Interviewer: The target is HndA, a subunit of an NADP-reducing hydrogenase from Bacillota, possibly just one domain of it.

Its sequence is: MSTVCSTHKCDLSLLDSVIEQWKGEQGGLLPIMQHAQEVCGCISEDVQHYISQKTGEPVTKIYGIATFYSQFTLSPRGRHTVSMCMGTACYVRGGAKIFEELQKELEIEPGCTTNDRLFTLEATRCIGCCGLAPAMMIDGEVYGRLTTDLIHGIIDKYRQKG

The starting minibinder is: SSRIEEIIKEIKKYIEAGDEKGAIRYLQKEWDKLSIEEKYELLDEVYALLPPGSLAEQYYKNAEKALEAGELDIALGFIRMLVLLRIRAQQ

This is the structural model for those sequences.
């Protein structure tokens, strides 16, 4: 499906040592989930089921922790988050075209993360910069009056940083 | 001044020794004896043992959120992760 990032995979056996370390300890679920977040990049459905199977903890509890506490994500997060403004002003002024160029440049669909875990691409409704439309934000920095030819250069700047 | 000062003294010994399992078990032993106010104080005092860092700040904020939600086991889990982070930072 378009919202599923088919290239994301985690070798769940990488979790075995932390699961054995914490299995049976009161409160051991959090260290296990923290390690899974670090190693796998997210607490995806297959991560949740694997931890549940190995620990005996219900999947609903694991899901609740993953959605309540900010350090956990259900989908992988990149080092840099590219947030394209898709509010009405930016959309009317060609924001969709910029967003399509971002998808081509990063080779991912919206809501997904690049295979190297460097970028996450997302759409947002408002960044408060209507006079700069079309605009996007990367790690808090605003890039306005975007054209498709600017996208490669801006993204490459962050690729150089790593 | 409180029971927390004694607990912090003991935690420092585990940190100095690099004894992760001892620290984790000591915290569990003392946790159930603490009032909610003491649990908040323990969180603050443990956090103070770490240098500034984004991961330490994450654990602190999540422990505080867990305490506010009444999720005491989860709060303890994040406090233990702070202590482990401190031990591992010196190695």
């Amino acid at each position: 499906m378009s919202t599923v990032c088919s290239t994301h995979k985690c070798d769940l056996s990488l979790l075995d040592s932390v699961i054995e370390q914490w299995k049976g300890e009161q409160g051991g679920l959090l260290p296990i989930m923290q390690h899974a977040q670090e190693v796998c990049g997210c607490i995806s459905e297959d991560v949740q089921h694997y931890i549940s199977q190995k620990t005996g903890e219900p999947v609903t509890k694991i899901y609740g922790i993953a959605t309540f506490y900010s350090q956990f994500t259900l989908s992988p997060r990149g080092r840099h988050t590219v947030s394209m403004c898709m509010g009405t002003a930016c959309y009317v002024r060609g924001g969709a075209k910029i967003f399509e160029e971002l998808q081509k440049e990063l080779e991912i669909e919206p809501g997904c993360t690049t295979n190297d875990r460097l970028f996450t691409l997302e759409a947002t409704r408002c960044i408060g910069c209507c006079g700069l439309a079309p605009a996007m934000m990367i790690d808090g920095e605003v890039y306005g009056r975007l054209t498709t030819d600017l996208i490669h250069g801006i993204i490459d700047k962050y690729r150089q940083k790593g | 001044s409180s029971r927390i000062e004694e607990i912090i003294k003991e935690i420092k010994k585990y940190i100095e020794a690099g004894d992760e399992k001892g620290a984790i078990r000591y915290l569990q032993k003392e946790w159930d004896k603490l009032s909610i106010e003491e649990k908040y104080e323990l969180l603050d005092e443990v956090y103070a043992l770490l240098p500034p860092g984004s991961l330490a700040e994450q654990y602190y904020k999540n422990a505080e959120k867990a305490l506010e939600a009444g999720e005491l086991d989860i709060a303890l889990g994040f406090i233990r992760m702070l202590v482990l982070l401190r031990i591992r930072a010196q190695q």

Designer: Every structure and binding change here is a computer prediction, not an observation.

Interviewer: Do the swaps Y59F and E71Y together improve the binder's affinity?

Designer: No, predicted affinity drops. In the baseline, our best design so far, Y59 on helix 4 rests against the target's Q34 and Q71, while the binder's loop residue E71 only grazes the target's Y69. The variant has no reliable placement on the target. Losing a hydroxyl beside polar glutamines could hurt, as could adding a ring to the loop, and this trial cannot separate them.

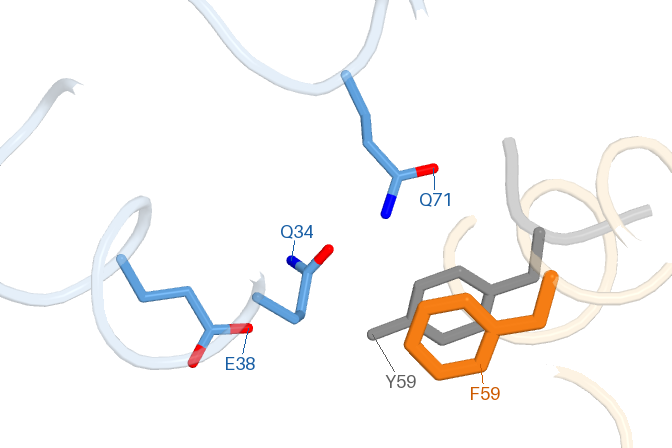
Y59F near the target's Q34, E38 and Q71, with the old side chain gray, the new one orange and target residues blue. In every panel, a dashed line is a polar contact in that particular model; some don't hold up in repeat predictions, and the text doesn't count them.

Interviewer: Is the target bound less tightly after M81K?

Designer: Yes, less tightly, the model predicts. M81 on helix 5 lies against the target's P31 and Q34, and with lysine the binding arrangement becomes uncertain. Methionine's flexible, nonpolar chain suits a proline ring, whereas lysine probably brings a charge where water is scarce.

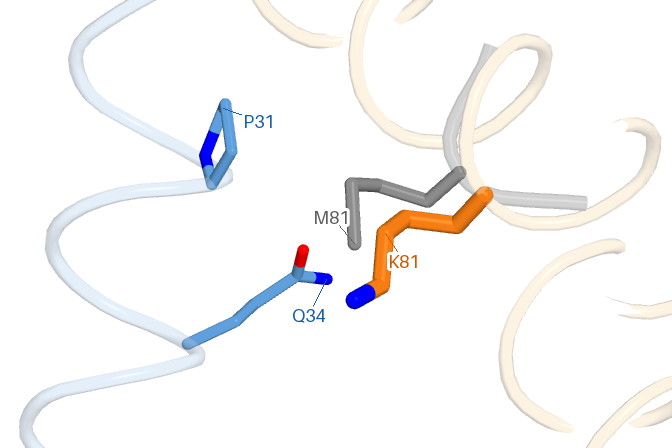
M81K beside the target's P31 and Q34.

Interviewer: In which direction does R88W move binding, if at all?

Designer: Downward: computed binding deteriorates. R88, late in helix 5, has no lasting contact with the target, and the tryptophan variant cannot be positioned with confidence. The contacts don't explain this loss.

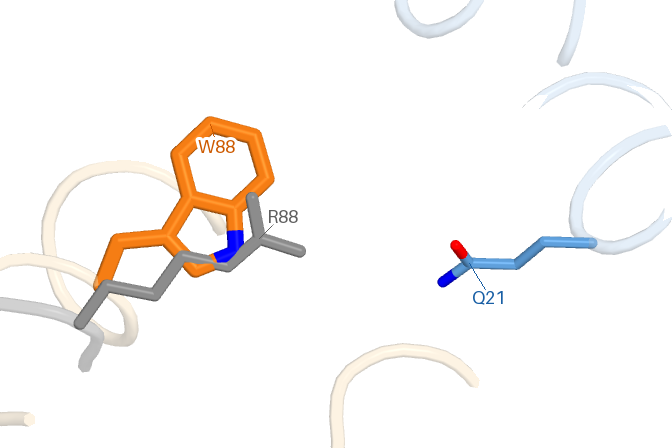
R88W with the target's Q21.

Interviewer: Does A66Q push affinity up or down?

Designer: Down, in the prediction. A66 on helix 4 sits against the target's Y69, and the glutamine variant finds no dependable fit. I infer that alanine's small methyl lets the helix approach that ring, leaving little room for a longer, polar chain.

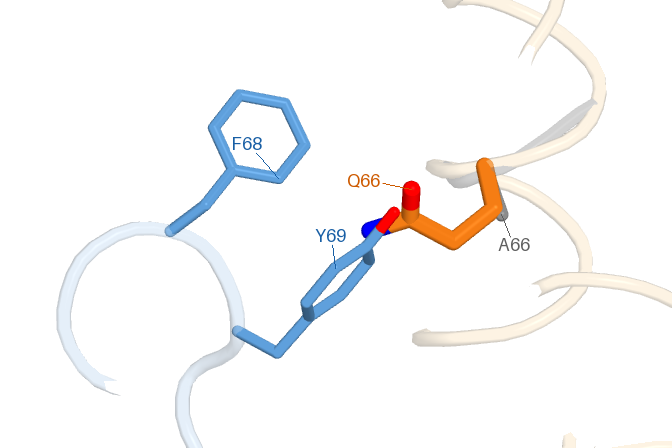
A66Q, laid onto the earlier design's pose, with the target's F68 and Y69.

Interviewer: Would F78Y be preferred over the baseline for engaging the target?

Designer: No, the baseline is expected to bind better. F78 on helix 5 nestles against the target's L30, Y69 and Q71. With tyrosine, the model is unsure how the proteins meet. The site may match phenylalanine closely enough that an extra hydroxyl is crowded or left without a partner.

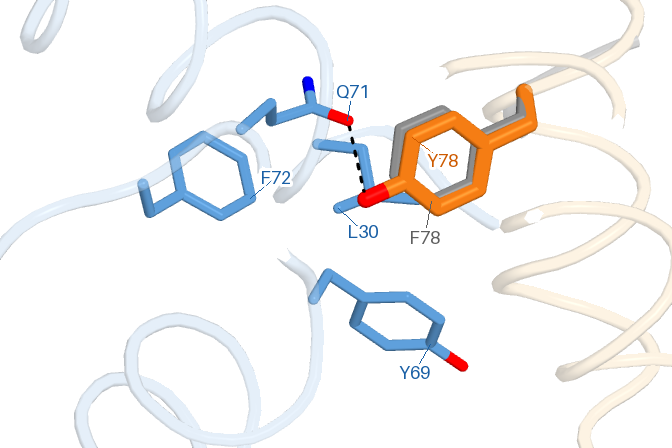
F78Y among the target's L30, Y69, Q71 and F72.

Interviewer: Does D32N improve affinity?

Designer: Yes, predicted affinity improves, and this becomes the baseline. D32 on helix 2 makes no consistent target contact, but asparagine hydrogen-bonds to the target's loop residue Q26. The binder's N62 also shifts its hydrogen bond from the target's Q71 to S70. Asparagine keeps aspartate's size, sheds the charge and can donate a hydrogen bond, which plausibly suits a neighboring glutamine.

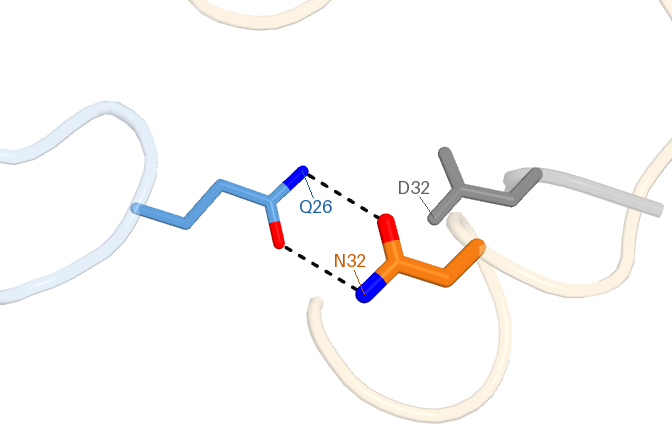
D32N beside the target's Q26.

Interviewer: Does R25H loosen the hold on the target?

Designer: No, the modelled hold is about equally tight, so the baseline stays. R25 on helix 2 forms a salt bridge with the target's E25, which the shorter, mostly neutral histidine hardly reaches. The binder's N62 also loses its bond to S70. That salt bridge seems to contribute little, perhaps because water competes for both charges.

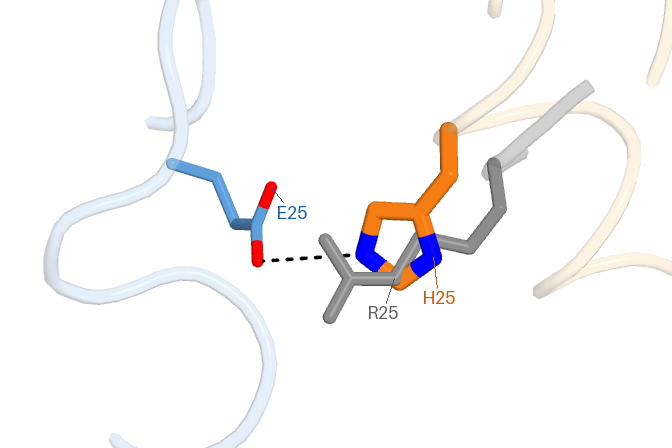
R25H with the target's E25.

Interviewer: Which way does binding go with F78T?

Designer: Steeply downward, by the prediction. The binder gives up the ring that touches the target's L30, Y69 and Q71, and no convincing complex emerges. Threonine is short and partly polar, so it probably leaves that space unfilled.

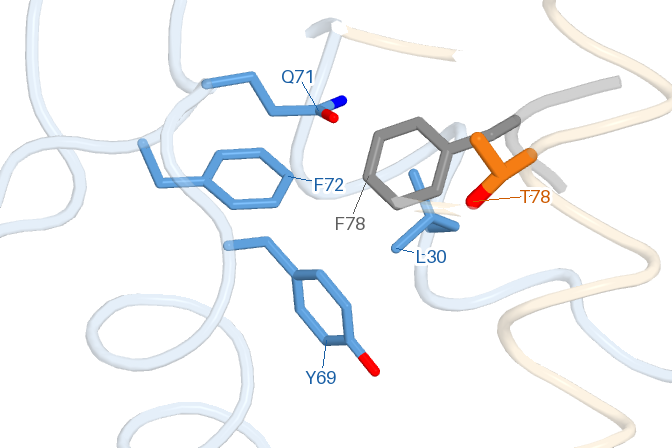
F78T among the target's L30, Y69, Q71 and F72.

Interviewer: And K65W, up or down?

Designer: Far down in computed affinity. K65 on helix 4 lies along the target's F68 and hydrogen-bonds to its backbone. The tryptophan variant has no trustworthy placement. Lysine offers a slim nonpolar stem with a donor at its tip, and a broad, rigid ring presumably cannot do both jobs here.

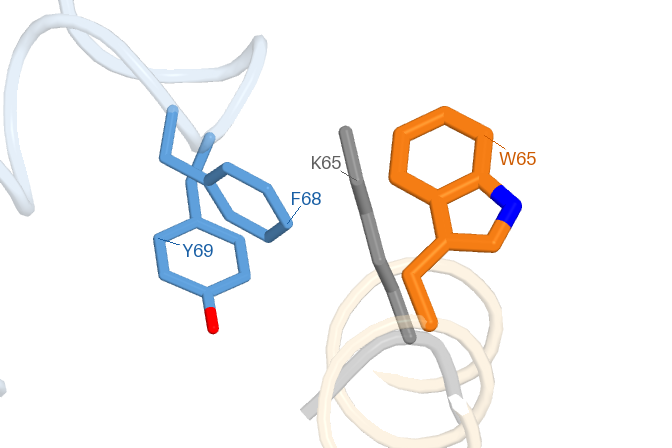
K65W beside the target's F68 and Y69.

Interviewer: Would you choose Q58Y over the baseline?

Designer: No, the baseline is predicted to bind much better. Q58 on helix 4 touches the target's Q71 and, in this baseline, hydrogen-bonds to the backbone of S70. With tyrosine, the model cannot settle on a complex. The ring may be too bulky so close to that loop.

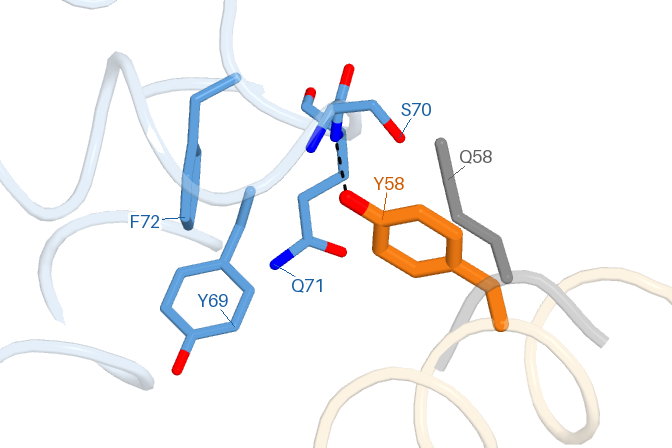
Q58Y near the target's Y69, S70, Q71 and F72.

Interviewer: Does pairing Q28R with F78W improve affinity?

Designer: No, modelled affinity drops. Q28 on helix 2 leans on the target's Q26, and F78 occupies the site by L30, Y69 and Q71. Where the variant sits is unclear. Both swaps add bulk at existing contacts and arginine adds charge, so either could be responsible.

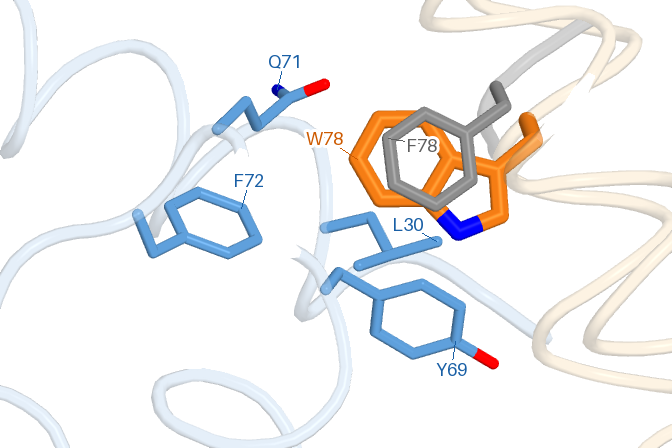
F78W among the target's L30, Y69, Q71 and F72.

Interviewer: Is the target held less tightly after K65P?

Designer: Yes, much less tightly in the prediction, and no credible arrangement remains. Like tryptophan, proline removes the lysine that covers the target's F68 and reaches its backbone. It also lacks the backbone hydrogen that a helix relies on, so it may distort helix 4 too.

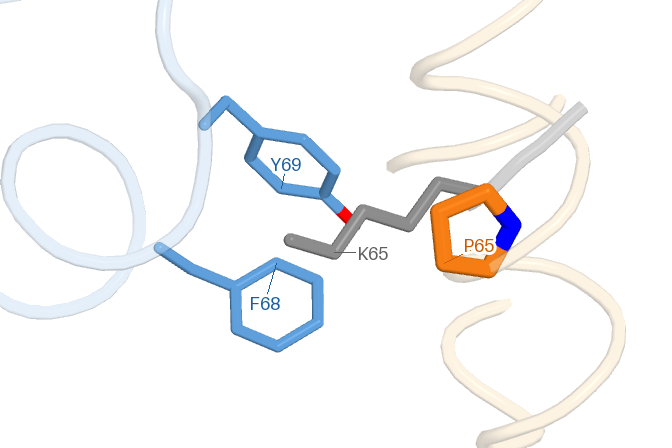
K65P beside the target's F68 and Y69.

Interviewer: What direction does binding take with I74H?

Designer: Upward: predicted binding improves greatly, giving a new baseline. I74 on helix 5 touches the target's I65 and Y69. Histidine keeps those contacts, reaches L30 and hydrogen-bonds to Y69. Its flat ring with polar nitrogens seems well matched to a mostly nonpolar patch containing a tyrosine. Elsewhere, the binder's A69 meets the target's F68, its R80 forms a salt bridge with E25, and its N62 bonds to Q71 again instead of S70, suggesting that the whole interface settles differently.

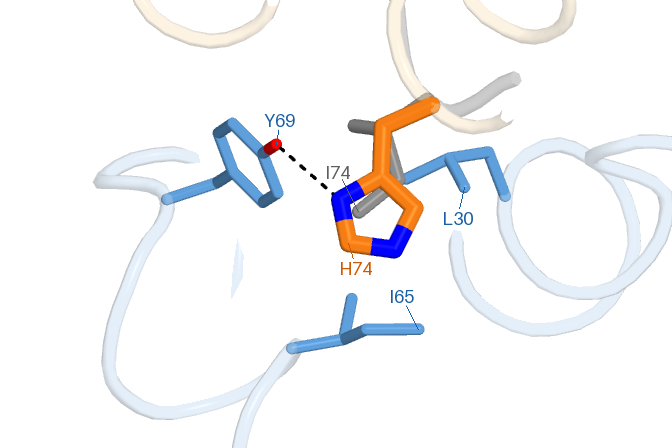
I74H with the target's L30, I65 and Y69.

Interviewer: Do I24Y and N32E together raise or lower affinity?

Designer: They lower it sharply, the model says. On helix 2, I24 rests on the target's W22, and tyrosine touches both W22 and E25. N32 by now only brushes the target's Q26, while glutamate hydrogen-bonds to it. The binder's E20 also gains a bond to Q21. However, its A69 leaves F68, its L76 leaves Q26, and its R80 loses the salt bridge with E25. Local gains may come at the cost of the wider fit, though I can't assign that to either swap.

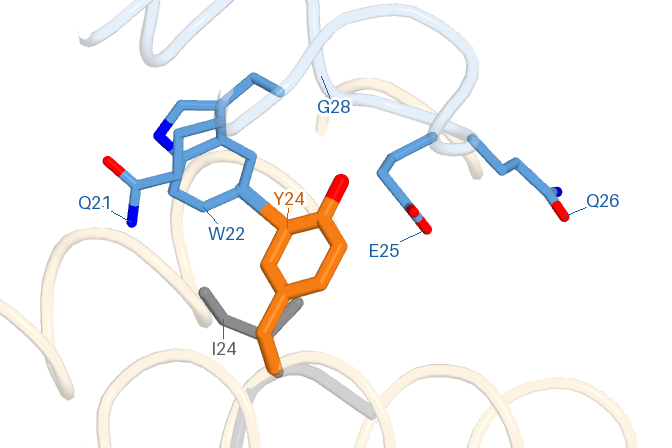
I24Y near the target's Q21, W22, E25, Q26 and G28.

Interviewer: Is F78S preferable to the baseline?

Designer: No, expected binding is far better with the baseline. Where phenylalanine presses against the target's L30, Y69 and Q71, serine only skims L30 and Y69. The binder's H74 loses touch with L30 as well, so the ring probably supports its neighbor besides filling its own space.

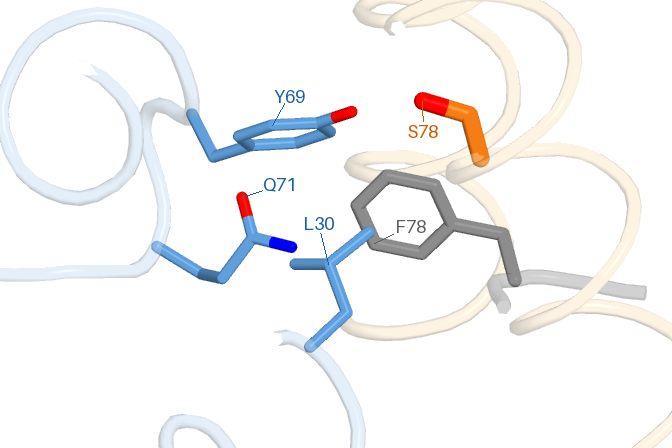
F78S with the target's L30, Y69 and Q71.

Interviewer: Do Q58T and Y59W together improve affinity?

Designer: Yes, computed affinity improves, and both swaps enter the baseline. On helix 4, threonine keeps glutamine's contact with the target's Q71. Tryptophan stays against Q34 but gives up tyrosine's contact with Q71. The binder's N62 adds a hydrogen bond to S70. A compact residue beside a broad ring may seat the helix better, but neither swap appears alone, so the credit belongs to the pair.

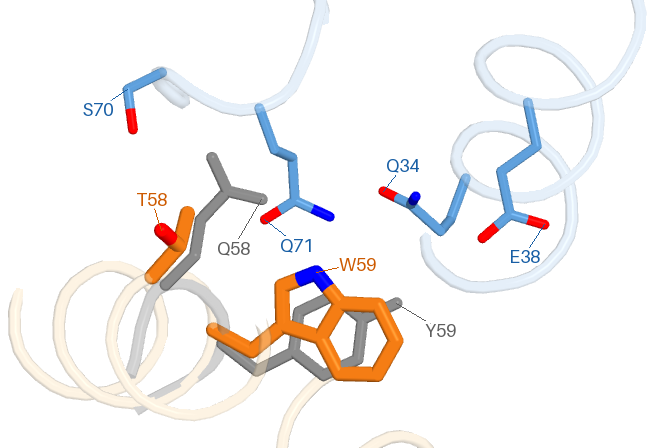
Y59W and Q58T near the target's Q34, E38, S70 and Q71.

Interviewer: Is binding less tight after I24K?

Designer: No, it is predicted to be about as tight, and the baseline keeps isoleucine. Lysine still lies on the target's W22, presumably through its nonpolar stem, and adds a hydrogen bond to the backbone of Q21. Meanwhile, the binder's Q28 loses its bond to Q26. The gain and loss may roughly cancel.

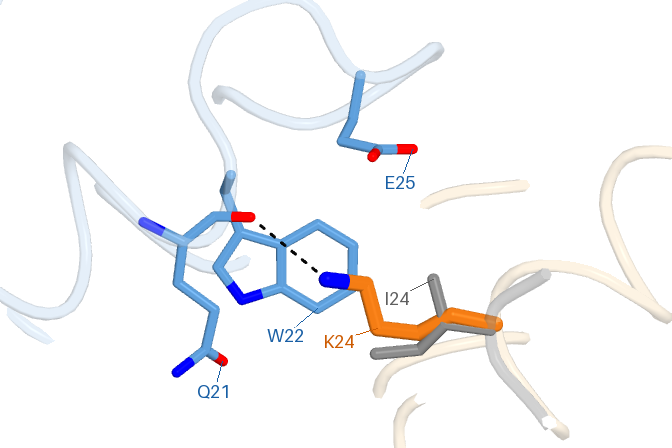
I24K with the target's Q21, W22 and E25.

Interviewer: Which way, if any, does F78V shift binding?

Designer: Downward: modelled binding deteriorates badly. Valine scarcely reaches the target's L30 and loses phenylalanine's contacts with Y69 and Q71. The binder's W59 now touches L30 and Q71 and hydrogen-bonds to Q34, perhaps leaning into the vacancy, while its A69 parts from F68. Being nonpolar is apparently not enough at position 78 without the ring's size and shape.

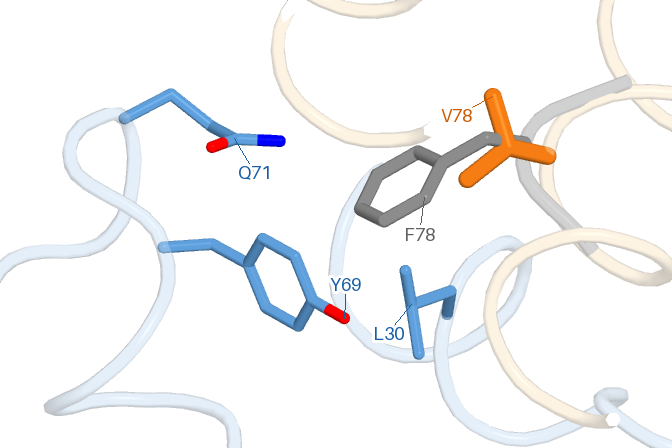
F78V with the target's L30, Y69 and Q71.

Interviewer: Which design is best overall?

Designer: The one carrying D32N, Q58T, Y59W and I74H. It is predicted to bind far better than the start, with a confidently modelled interface.

Its sequence is: SSRIEEIIKEIKKYIEAGDEKGAIRYLQKEWNKLSIEEKYELLDEVYALLPPGSLAETWYKNAEKALEAGELDHALGFIRMLVLLRIRAQQ

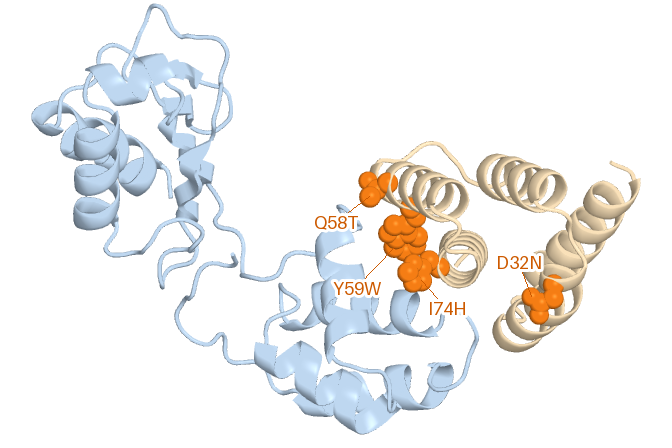
The whole final complex, with the target pale blue, the binder pale orange and side chains that differ from the start as orange spheres.

Interviewer: What does this target want from a binder?

Designer: The predictions favor a close fit around the target's L30, I65, F68 and Y69, supplied by helices 4 and 5. Binder position 78 wants phenylalanine, and position 74 does much better with histidine, which both packs and hydrogen-bonds, than with isoleucine. They also favor a small A66 against Y69, K65 reaching the backbone of F68, and a nonpolar M81 over L30, P31 and Q34.

Toward the target's Q34, S70 and Q71, they favor T58 and W59 as a pair, with N62 supplying hydrogen bonds. On the other side, the binder's Q28, D73 and R80 bond to the target's Q26, and R80 pairs with E25. Asparagine is preferred to aspartate at 32, although its direct bond does not persist. Position 24 covers W22 with either isoleucine or lysine, and the salt bridge from R25 appears dispensable.

The predictions argue against shrinking or hydroxylating F78, lysine at 81, glutamine at 66, tyrosine at 58, proline at 65, and tryptophan at 65 or 88. They also caution against trusting a new hydrogen bond when the variant gives up contacts elsewhere.